# Mutating a nanobody against a BrnT family toxin

The surface this nanobody covers on its target, a bacterial BrnT family toxin, has three parts: a hydrophobic patch centred on strands, a neighbouring helix, and loops rich in polar and charged side chains. All structures and binding effects described here are computed predictions, not experimental measurements.

Target sequence: MKIAGFDWDEGNWPKCGKHGVSRDEIEQVLLGTPAVMPDSTQDEPRMRAIGKTDVGRYAFLVFMLRKKDEKTWLRPISARYMHQKEVSHYENQI

Starting nanobody: DVQLVESGGGLVQPGGSLRLSCVASGFSLSRYSVGWVRQAPGKGLEWVSEITFLGVDLYADSVKGRFAISRDNAKNTLYLQMNRLKPEDTAVYYCARGELEYGDIEYAGQGTQVTVSS

Here is the predicted structure of the unmutated complex.
């Protein structure tokens, strides 16, 4: 799947960054190699992602795929850094 | 058709215990962050506890050591065991799905009243 970019507007920013993860960090995680878990409970599912910022800090993100002009865009919904207990648990499951 | 239904609230003396239950439908508890928030009279929502989608149990400092969150995946039911209850634990308790510590509530139930009378 080719991703054309990020879909940011008043509906998701600055709301998506309210817990201290910057817009740049959100994009770093999603452009990297995040672990992505699709949600099958809804018609337009929110996807969950775990990944690292450029400086190696783990974040948990929620995002959607949005189709515009025959292209797919990433629409971030929320973001937070992961708790140390979560990081330890995740790394032990790999 | 996501639904969360709480039960198990009531009146209890200080030092007593209650177990709250929350039956989920429309999704599997094991695949989402789920937990409990509460609202004391005249106050805003306070995060209490959650199990993250990675299966990690988290607690607010005010309840740590007294409350225990758990789930039964076969019954798709979330529990909150509340021990050594204090008058300040008096609140409506809501079962919810989301990143609750961060105030991101996707779905919540109707709430169940817990009253701890001195």
């Amino acid at each position: 799947m080719k991703i054309a970019g990020f879909d940011w507007d008043e509906g998701n920013w600055p709301k998506c960054g309210k817990h201290g993860v910057s817009r740049d960090e959100i994009e770093q995680v999603l452009l990297g190699t995040p672990a992505v878990m699709p949600d099958s409970t809804q018609d337009e599912p929110r996807m969950r992602a775990i990944g690292k910022t450029d400086v190696g800090r783990y974040a948990f993100l929620v995002f959607m795929l949005r189709k515009k002009d025959e292209k797919t865009w990433l629409r971030p919904i929320s973001a937070r850094y992961m708790h140390q207990k979560e990081v330890s648990h995740y790394e032990n499951q790999i | 058709d996501v639904q969360l239904v709480e039960s198990g609230g009531g009146l209890v003396q200080p030092g007593g215990s209650l177990r709250l239950s929350c039956v989920a439908s429309g999704f599997s508890l094991s695949r989402y962050s789920v937990g409990w928030v509460r609202q004391a009279p005249g106050k805003g929502l306070e995060w209490v506890s959650e199990i993250t989608f990675l299966g990690v149990d988290l607690y607010a400092d005010s309840v740590k050591g007294r409350f225990a969150i758990s789930r039964d995946n076969a019954k798709n039911t979330l529990y909150l065991q509340m021990n050594r209850l204090k008058p300040e634990d008096t609140a409506v308790y809501y079962c919810a799905r989301g990143e609750l510590e961060y105030g991101d509530i996707e779905y919540a139930g109707q709430g169940t009243q817990v009253t701890v009378s001195s």

Residues are numbered sequentially along each chain, not by an antibody scheme. At the start, binder F53 rests on target M37, I50 and F60, while binder T52, L54 and V56 line the helix around target E86. Each variant is built from, and compared with, the best design so far, called the working design.

## 1. Y102F

Binding after Y102F is predicted to be about unchanged. Phenylalanine lies against target H19 and R80 as tyrosine does, while a backbone hydrogen bond shifts from target H19 to K18. The hydroxyl appears dispensable, but the working design keeps Y102.

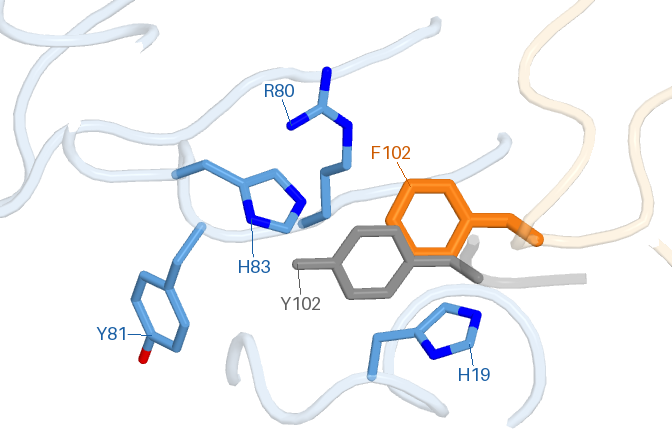
Y102F beside target H19, R80, Y81 and H83, with the old side chain gray, the new one orange and target residues blue. Dashes in these pictures mark polar contacts in a single prediction; some don't hold up in repeat predictions, and the text doesn't count them.

## 2. R31N

The R31N mutation leaves predicted affinity much the same. Arginine makes only a backbone hydrogen bond to target R48, and asparagine has no lasting contact, suggesting that the arginine side chain contributes little. R31 stays.

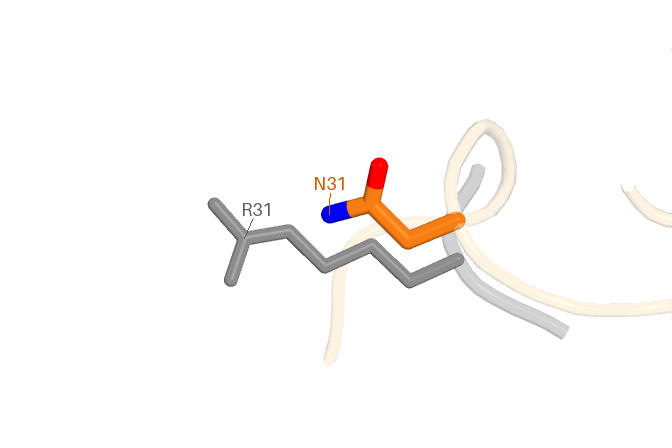
R31N, with no target residue close enough to draw.

## 3. R31E

R31E yields a tighter predicted binder and enters the working design. The backbone hydrogen bond to target R48 is unchanged, so direct contacts do not explain the gain. A negative charge near that arginine may help, which neutral asparagine cannot offer.

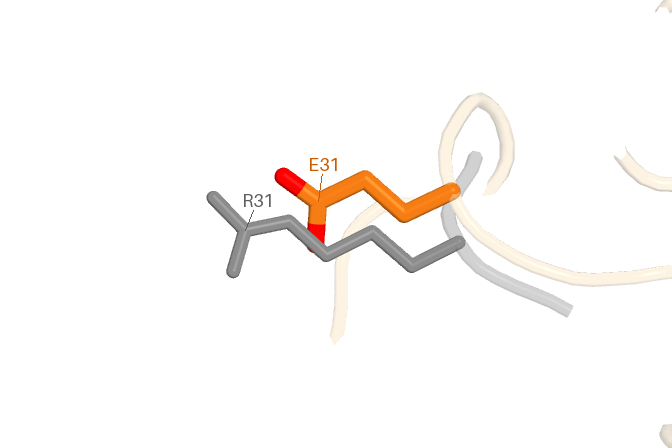
R31E, with no target residue within drawing range.

## 4. T52V

The T52V variant is expected to lose affinity and is dropped. Valine replaces threonine's hydroxyl with a methyl, so it still touches target E86 but loses the hydrogen bond. Binder L54 and V56 also lose contact with that glutamate, which probably prefers a polar neighbour here.

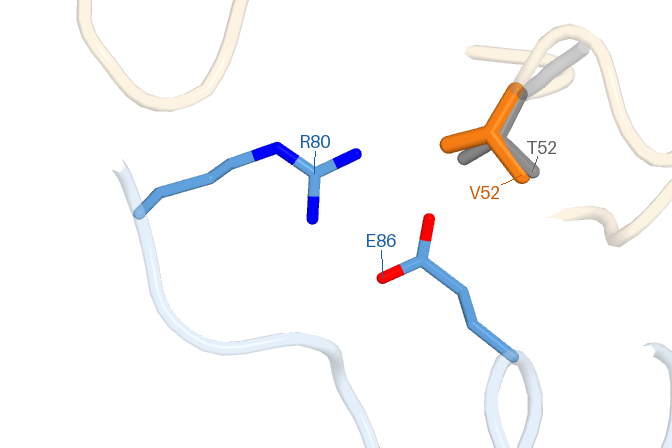
T52V beside target R80 and E86.

## 5. Y107L

Modelled binding after Y107L is reduced, so Y107 stays. Tyrosine only grazes target Q42, and leucine holds no contact. Elsewhere, binder Y32 stops nestling against target D39 and R48, and binder R97 loses its salt bridge to target D39. The tyrosine may help position its neighbours.

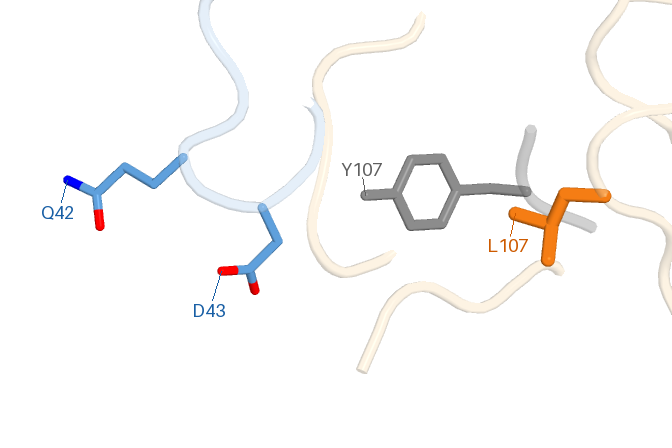
Y107L near target Q42 and D43.

## 6. Y107R

The Y107R mutation compromises predicted affinity and is set aside. Arginine gives up the light touch on target Q42 and finds no stable partner, despite the acidic loop nearby. The bridge from binder R97 to target D39 again disappears. A flexible, charged chain seems a poor substitute for the ring.

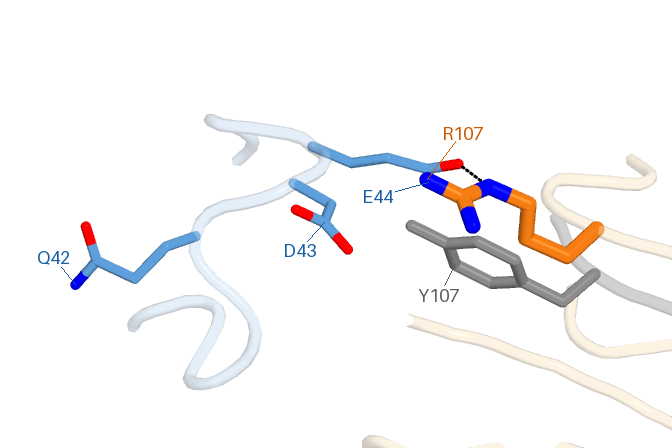
Y107R near target Q42, D43 and E44.

## 7. T52D

T52D yields a binder predicted to match the working design, which keeps T52. Aspartate loses the hydrogen bond to target E86 and brings a like charge beside it. However, binder D57 gains a salt bridge and a backbone hydrogen bond to target K85, possibly offsetting that cost.

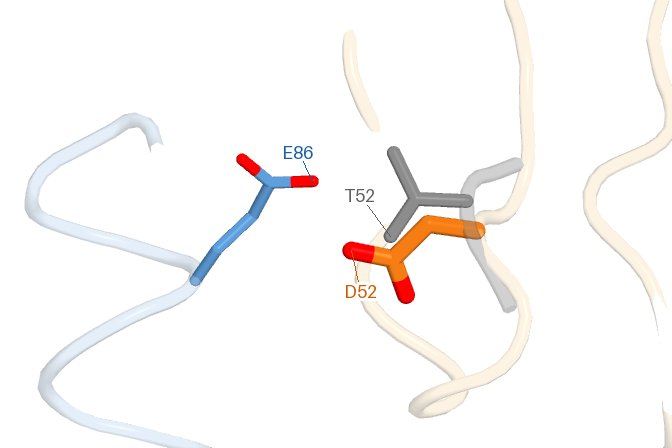
T52D beside target E86.

## 8. Y32K

The Y32K variant loses affinity in the model and is discarded. Tyrosine hydrogen-bonds to target D39 and leans on both D39 and R48. Lysine forms a salt bridge with target D39 and bonds to the S40 backbone, but sits near positive R48, while binder R97 loses its own bridge. The new salt bridge apparently cannot repay the repulsion and lost ring.

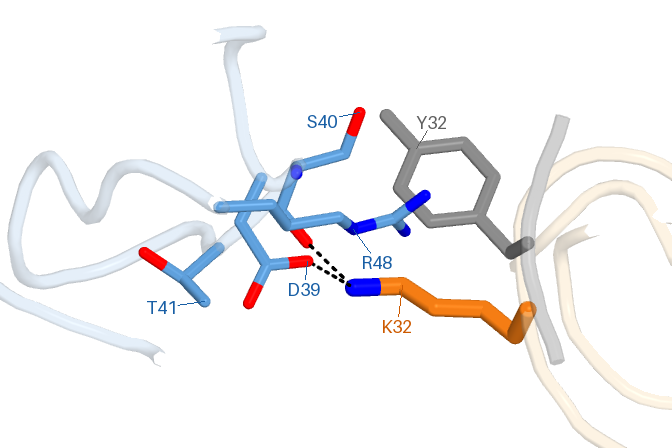
Y32K among target D39, S40, T41 and R48.

## 9. Y102N

Binding after Y102N is predicted to weaken, so Y102 remains. Asparagine hydrogen-bonds to target H19 but no longer lies against R80. Since phenylalanine is tolerated, a flat ring against that arginine is probably what matters.

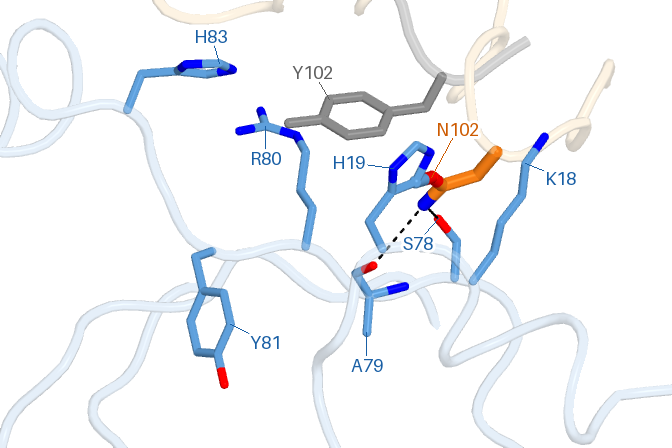
Y102N with target residues including K18, H19 and R80.

## 10. L54V

The L54V mutation boosts predicted affinity and is carried forward. Valine trades contact with target I50 for contact with H89, keeping E86, Y90 and the backbone hydrogen bond to H89. Binder D104 also gains a hydrogen bond to target H19. The shorter hydrophobic side chain may sit more snugly against the helix.

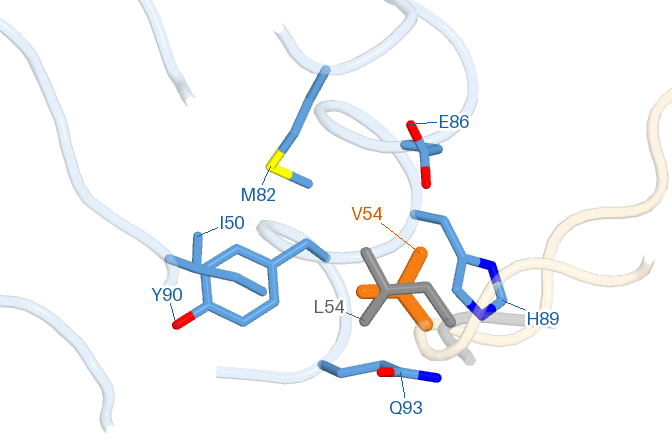
L54V with target residues including I50, E86, H89 and Y90.

## 11. T52V/G55R/D57S

T52V/G55R/D57S yields a far looser predicted binder and is rejected. Beforehand, binder T52 bonds to target E86, binder G55 brushes target H89, and binder D57 makes a backbone hydrogen bond to target K85. The variant cannot be placed reliably on the target, so its contacts offer no explanation. T52V is unfavourable alone, but each mutation's share here is unknown.

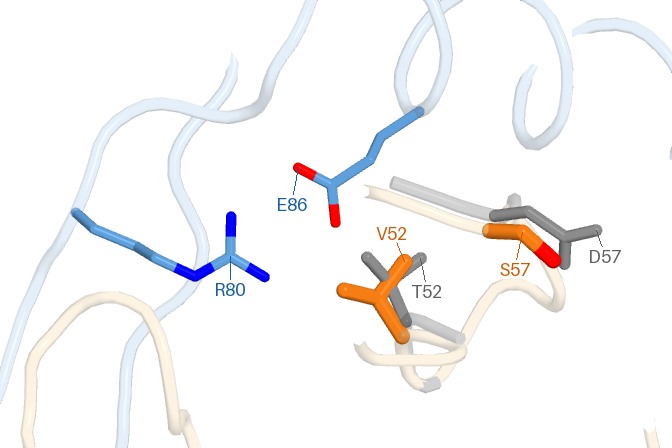
T52V and D57S with target R80 and E86.

## 12. F27S/E31Y/D104W

The F27S/E31Y/D104W variant is expected to lose affinity and is not kept. Binder position 27 remains peripheral, and Y31 exchanges the backbone bond to target R48 for contact with M37. Binder W104 reaches target R46, V62 and I77 but forfeits the K18 salt bridge and H19 hydrogen bond. Those polar losses may matter, although no single mutation can be blamed.

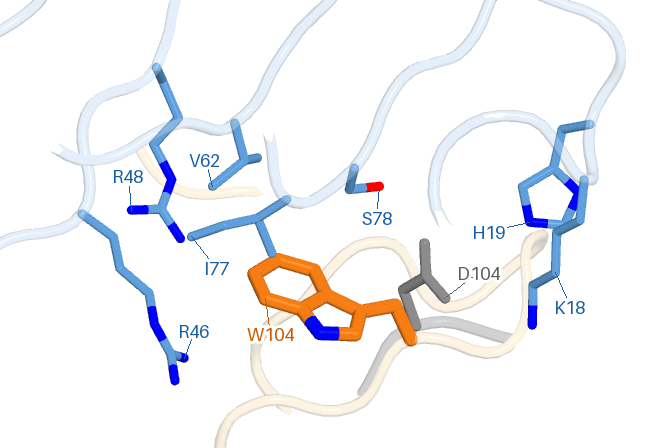
D104W with target residues including K18, H19, R46, V62 and I77.

## 13. Y107L

Predicted binding after Y107L, now alongside V54, is again reduced. In this background, tyrosine hydrogen-bonds to the backbone of target T41 and rests on Q42, while leucine does neither. Binder Y32 and R97 also lose contacts with target D39, much as before. Y107 stays.

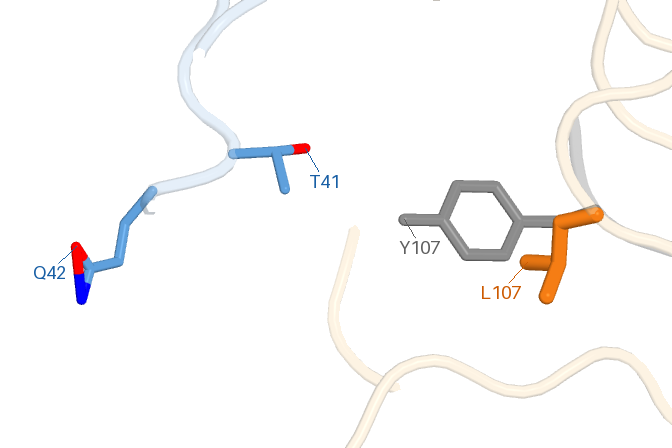
Y107L near target T41 and Q42.

## 14. E31W

The E31W mutation lowers computed affinity, so E31 remains. Tryptophan keeps the backbone bond to target R48 and spreads over P38, D39 and S40. Yet the negative charge is gone, and binder Y32 and R97 lose contacts with target D39. Touching more residues need not make a better interface.

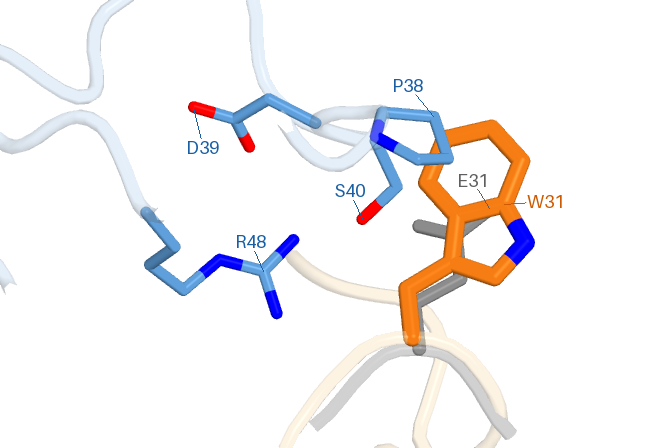
E31W beside target P38, D39, S40 and R48.

## 15. F53L/V54T/L58N

F53L/V54T/L58N yields a looser binder in the model and is dropped. Binder position 53 loses target I50, position 54 keeps only its backbone bond at target H89, and position 58 now merely skims target H83. The hydrogen bond from binder T52 to target E86 also goes. Thinner hydrophobic contact is a plausible collective cause.

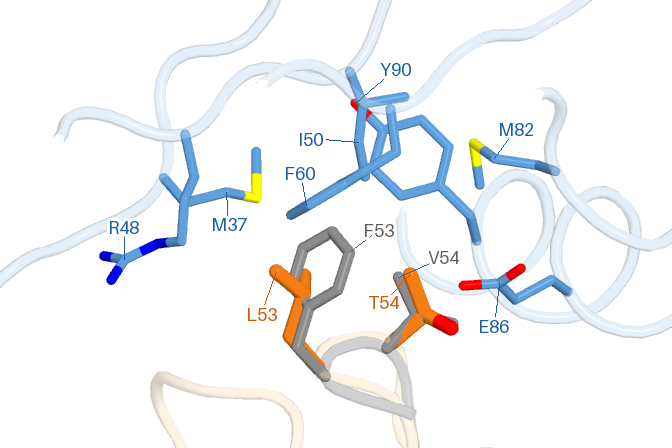
V54T and F53L with target residues including M37, I50, F60, E86 and Y90.

## 16. Y102H

The Y102H variant is expected to roughly keep the affinity of the working design, which stays as it is. Histidine preserves the contacts with target H19 and R80, including the backbone bond to H19. This supports the idea that the position needs an aromatic ring.

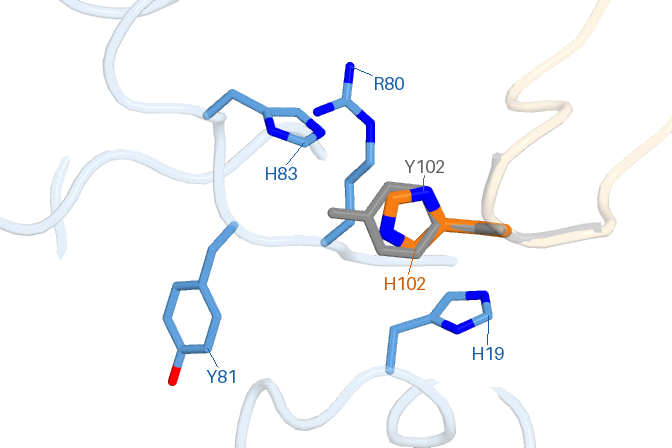
Y102H beside target H19, R80, Y81 and H83.

## 17. V54N

Computed binding after V54N is reduced, and V54 is retained. Asparagine adds a hydrogen bond to the backbone of target E86 but loses contact with Y90. An amide is costly to pull out of water, so this site probably suits a compact nonpolar group better.

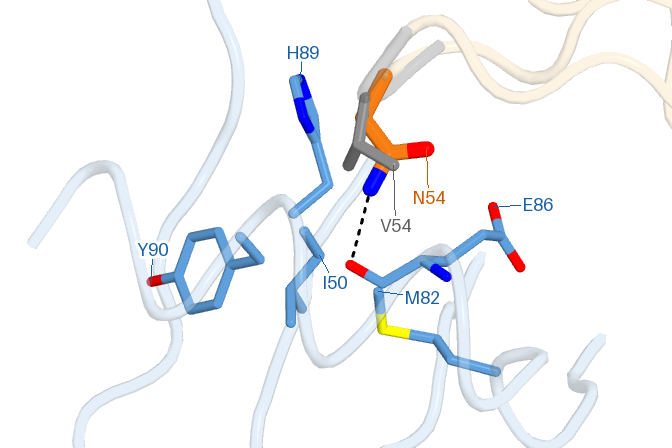
V54N among target I50, M82, E86, H89 and Y90.

## 18. F53I/V56I/Y102F

The F53I/V56I/Y102F mutations together boost predicted affinity and join the working design. Binder I53 keeps target M37 and F60 but releases I50. Binder I56 still meets target K85, E86 and H89, and binder F102 retains target H19 and R80.

Elsewhere, binder E31 gains contacts with target D39 and S40. Binder R97 loses its bridge to target D39, so that bridge is evidently not essential. Y102F alone is neutral in an earlier background, which hints at a better fit from the isoleucines, but neither is tested separately.

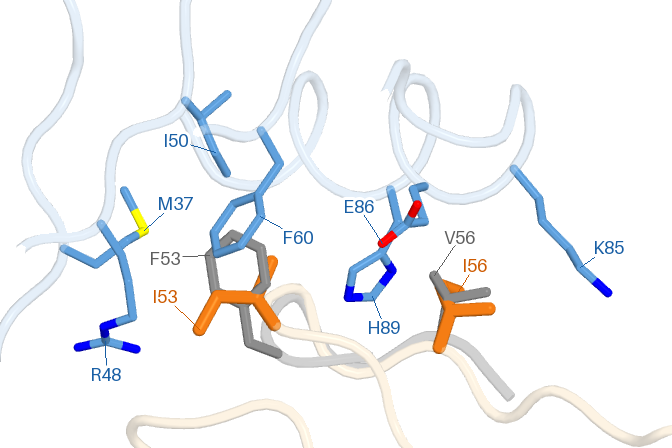
F53I and V56I with target residues including M37, F60, K85, E86 and H89.

## 19. E31R

E31R yields a looser predicted binder, so E31 stays. Arginine keeps the backbone bond to target R48 and touches P38 and S40, but loses glutamate's hydrogen bonds to S40. Binder Y32 also loses its bond to target T41. Glutamate's bonds and charge seem to outweigh its proximity to acidic target D39.

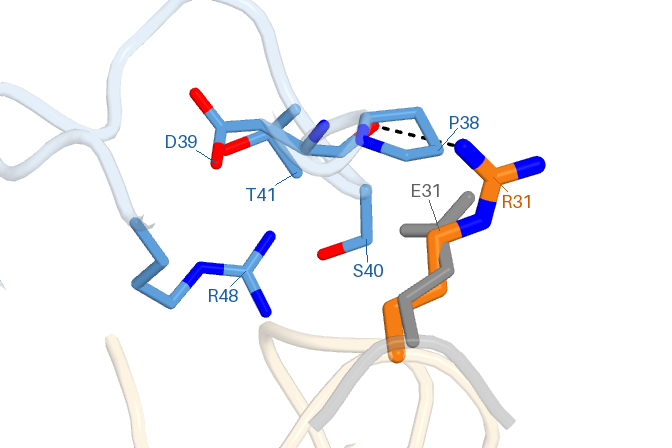
E31R among target P38, D39, S40, T41 and R48.

## What this target wants from a binder

The best design overall carries R31E/F53I/L54V/V56I/Y102F. It is predicted to bind far better than the starting nanobody, with moderate confidence in the modelled interface.

Final sequence: DVQLVESGGGLVQPGGSLRLSCVASGFSLSEYSVGWVRQAPGKGLEWVSEITIVGIDLYADSVKGRFAISRDNAKNTLYLQMNRLKPEDTAVYYCARGELEFGDIEYAGQGTQVTVSS

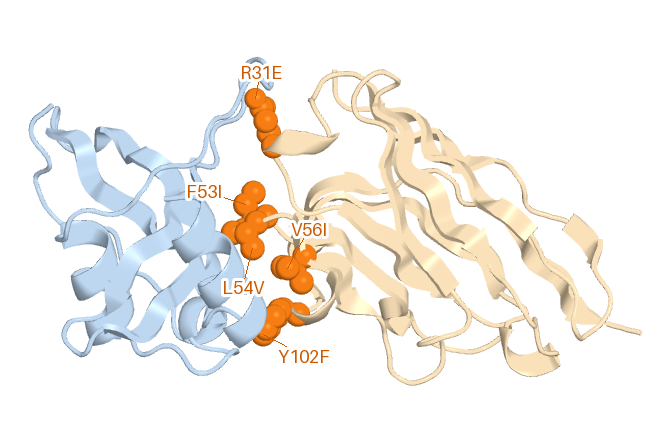
The whole final complex, with the target pale blue, the binder pale orange and side chains that differ from the start as orange spheres.

The predictions favor branched hydrophobic side chains at binder positions 53, 54 and 56, covering target M37 and F60 and the helix from K85 to Y90. Among these, only valine at 54 shows a benefit on its own. They also favor glutamate at binder 31 near target S40 and R48, a polar residue at binder 52 beside target E86, an aromatic ring at binder 102 against target H19 and R80, and tyrosines at binder 32 and 107. Salt bridges from binder E99 to target R80 and binder D104 to target K18 are present in both the starting and final designs, though neither is tested alone.

The predictions disfavor arginine or tryptophan at binder 31, valine at 52, asparagine at 54, and removing the rings at 32, 102 or 107, even when the replacement brings a new hydrogen bond or salt bridge.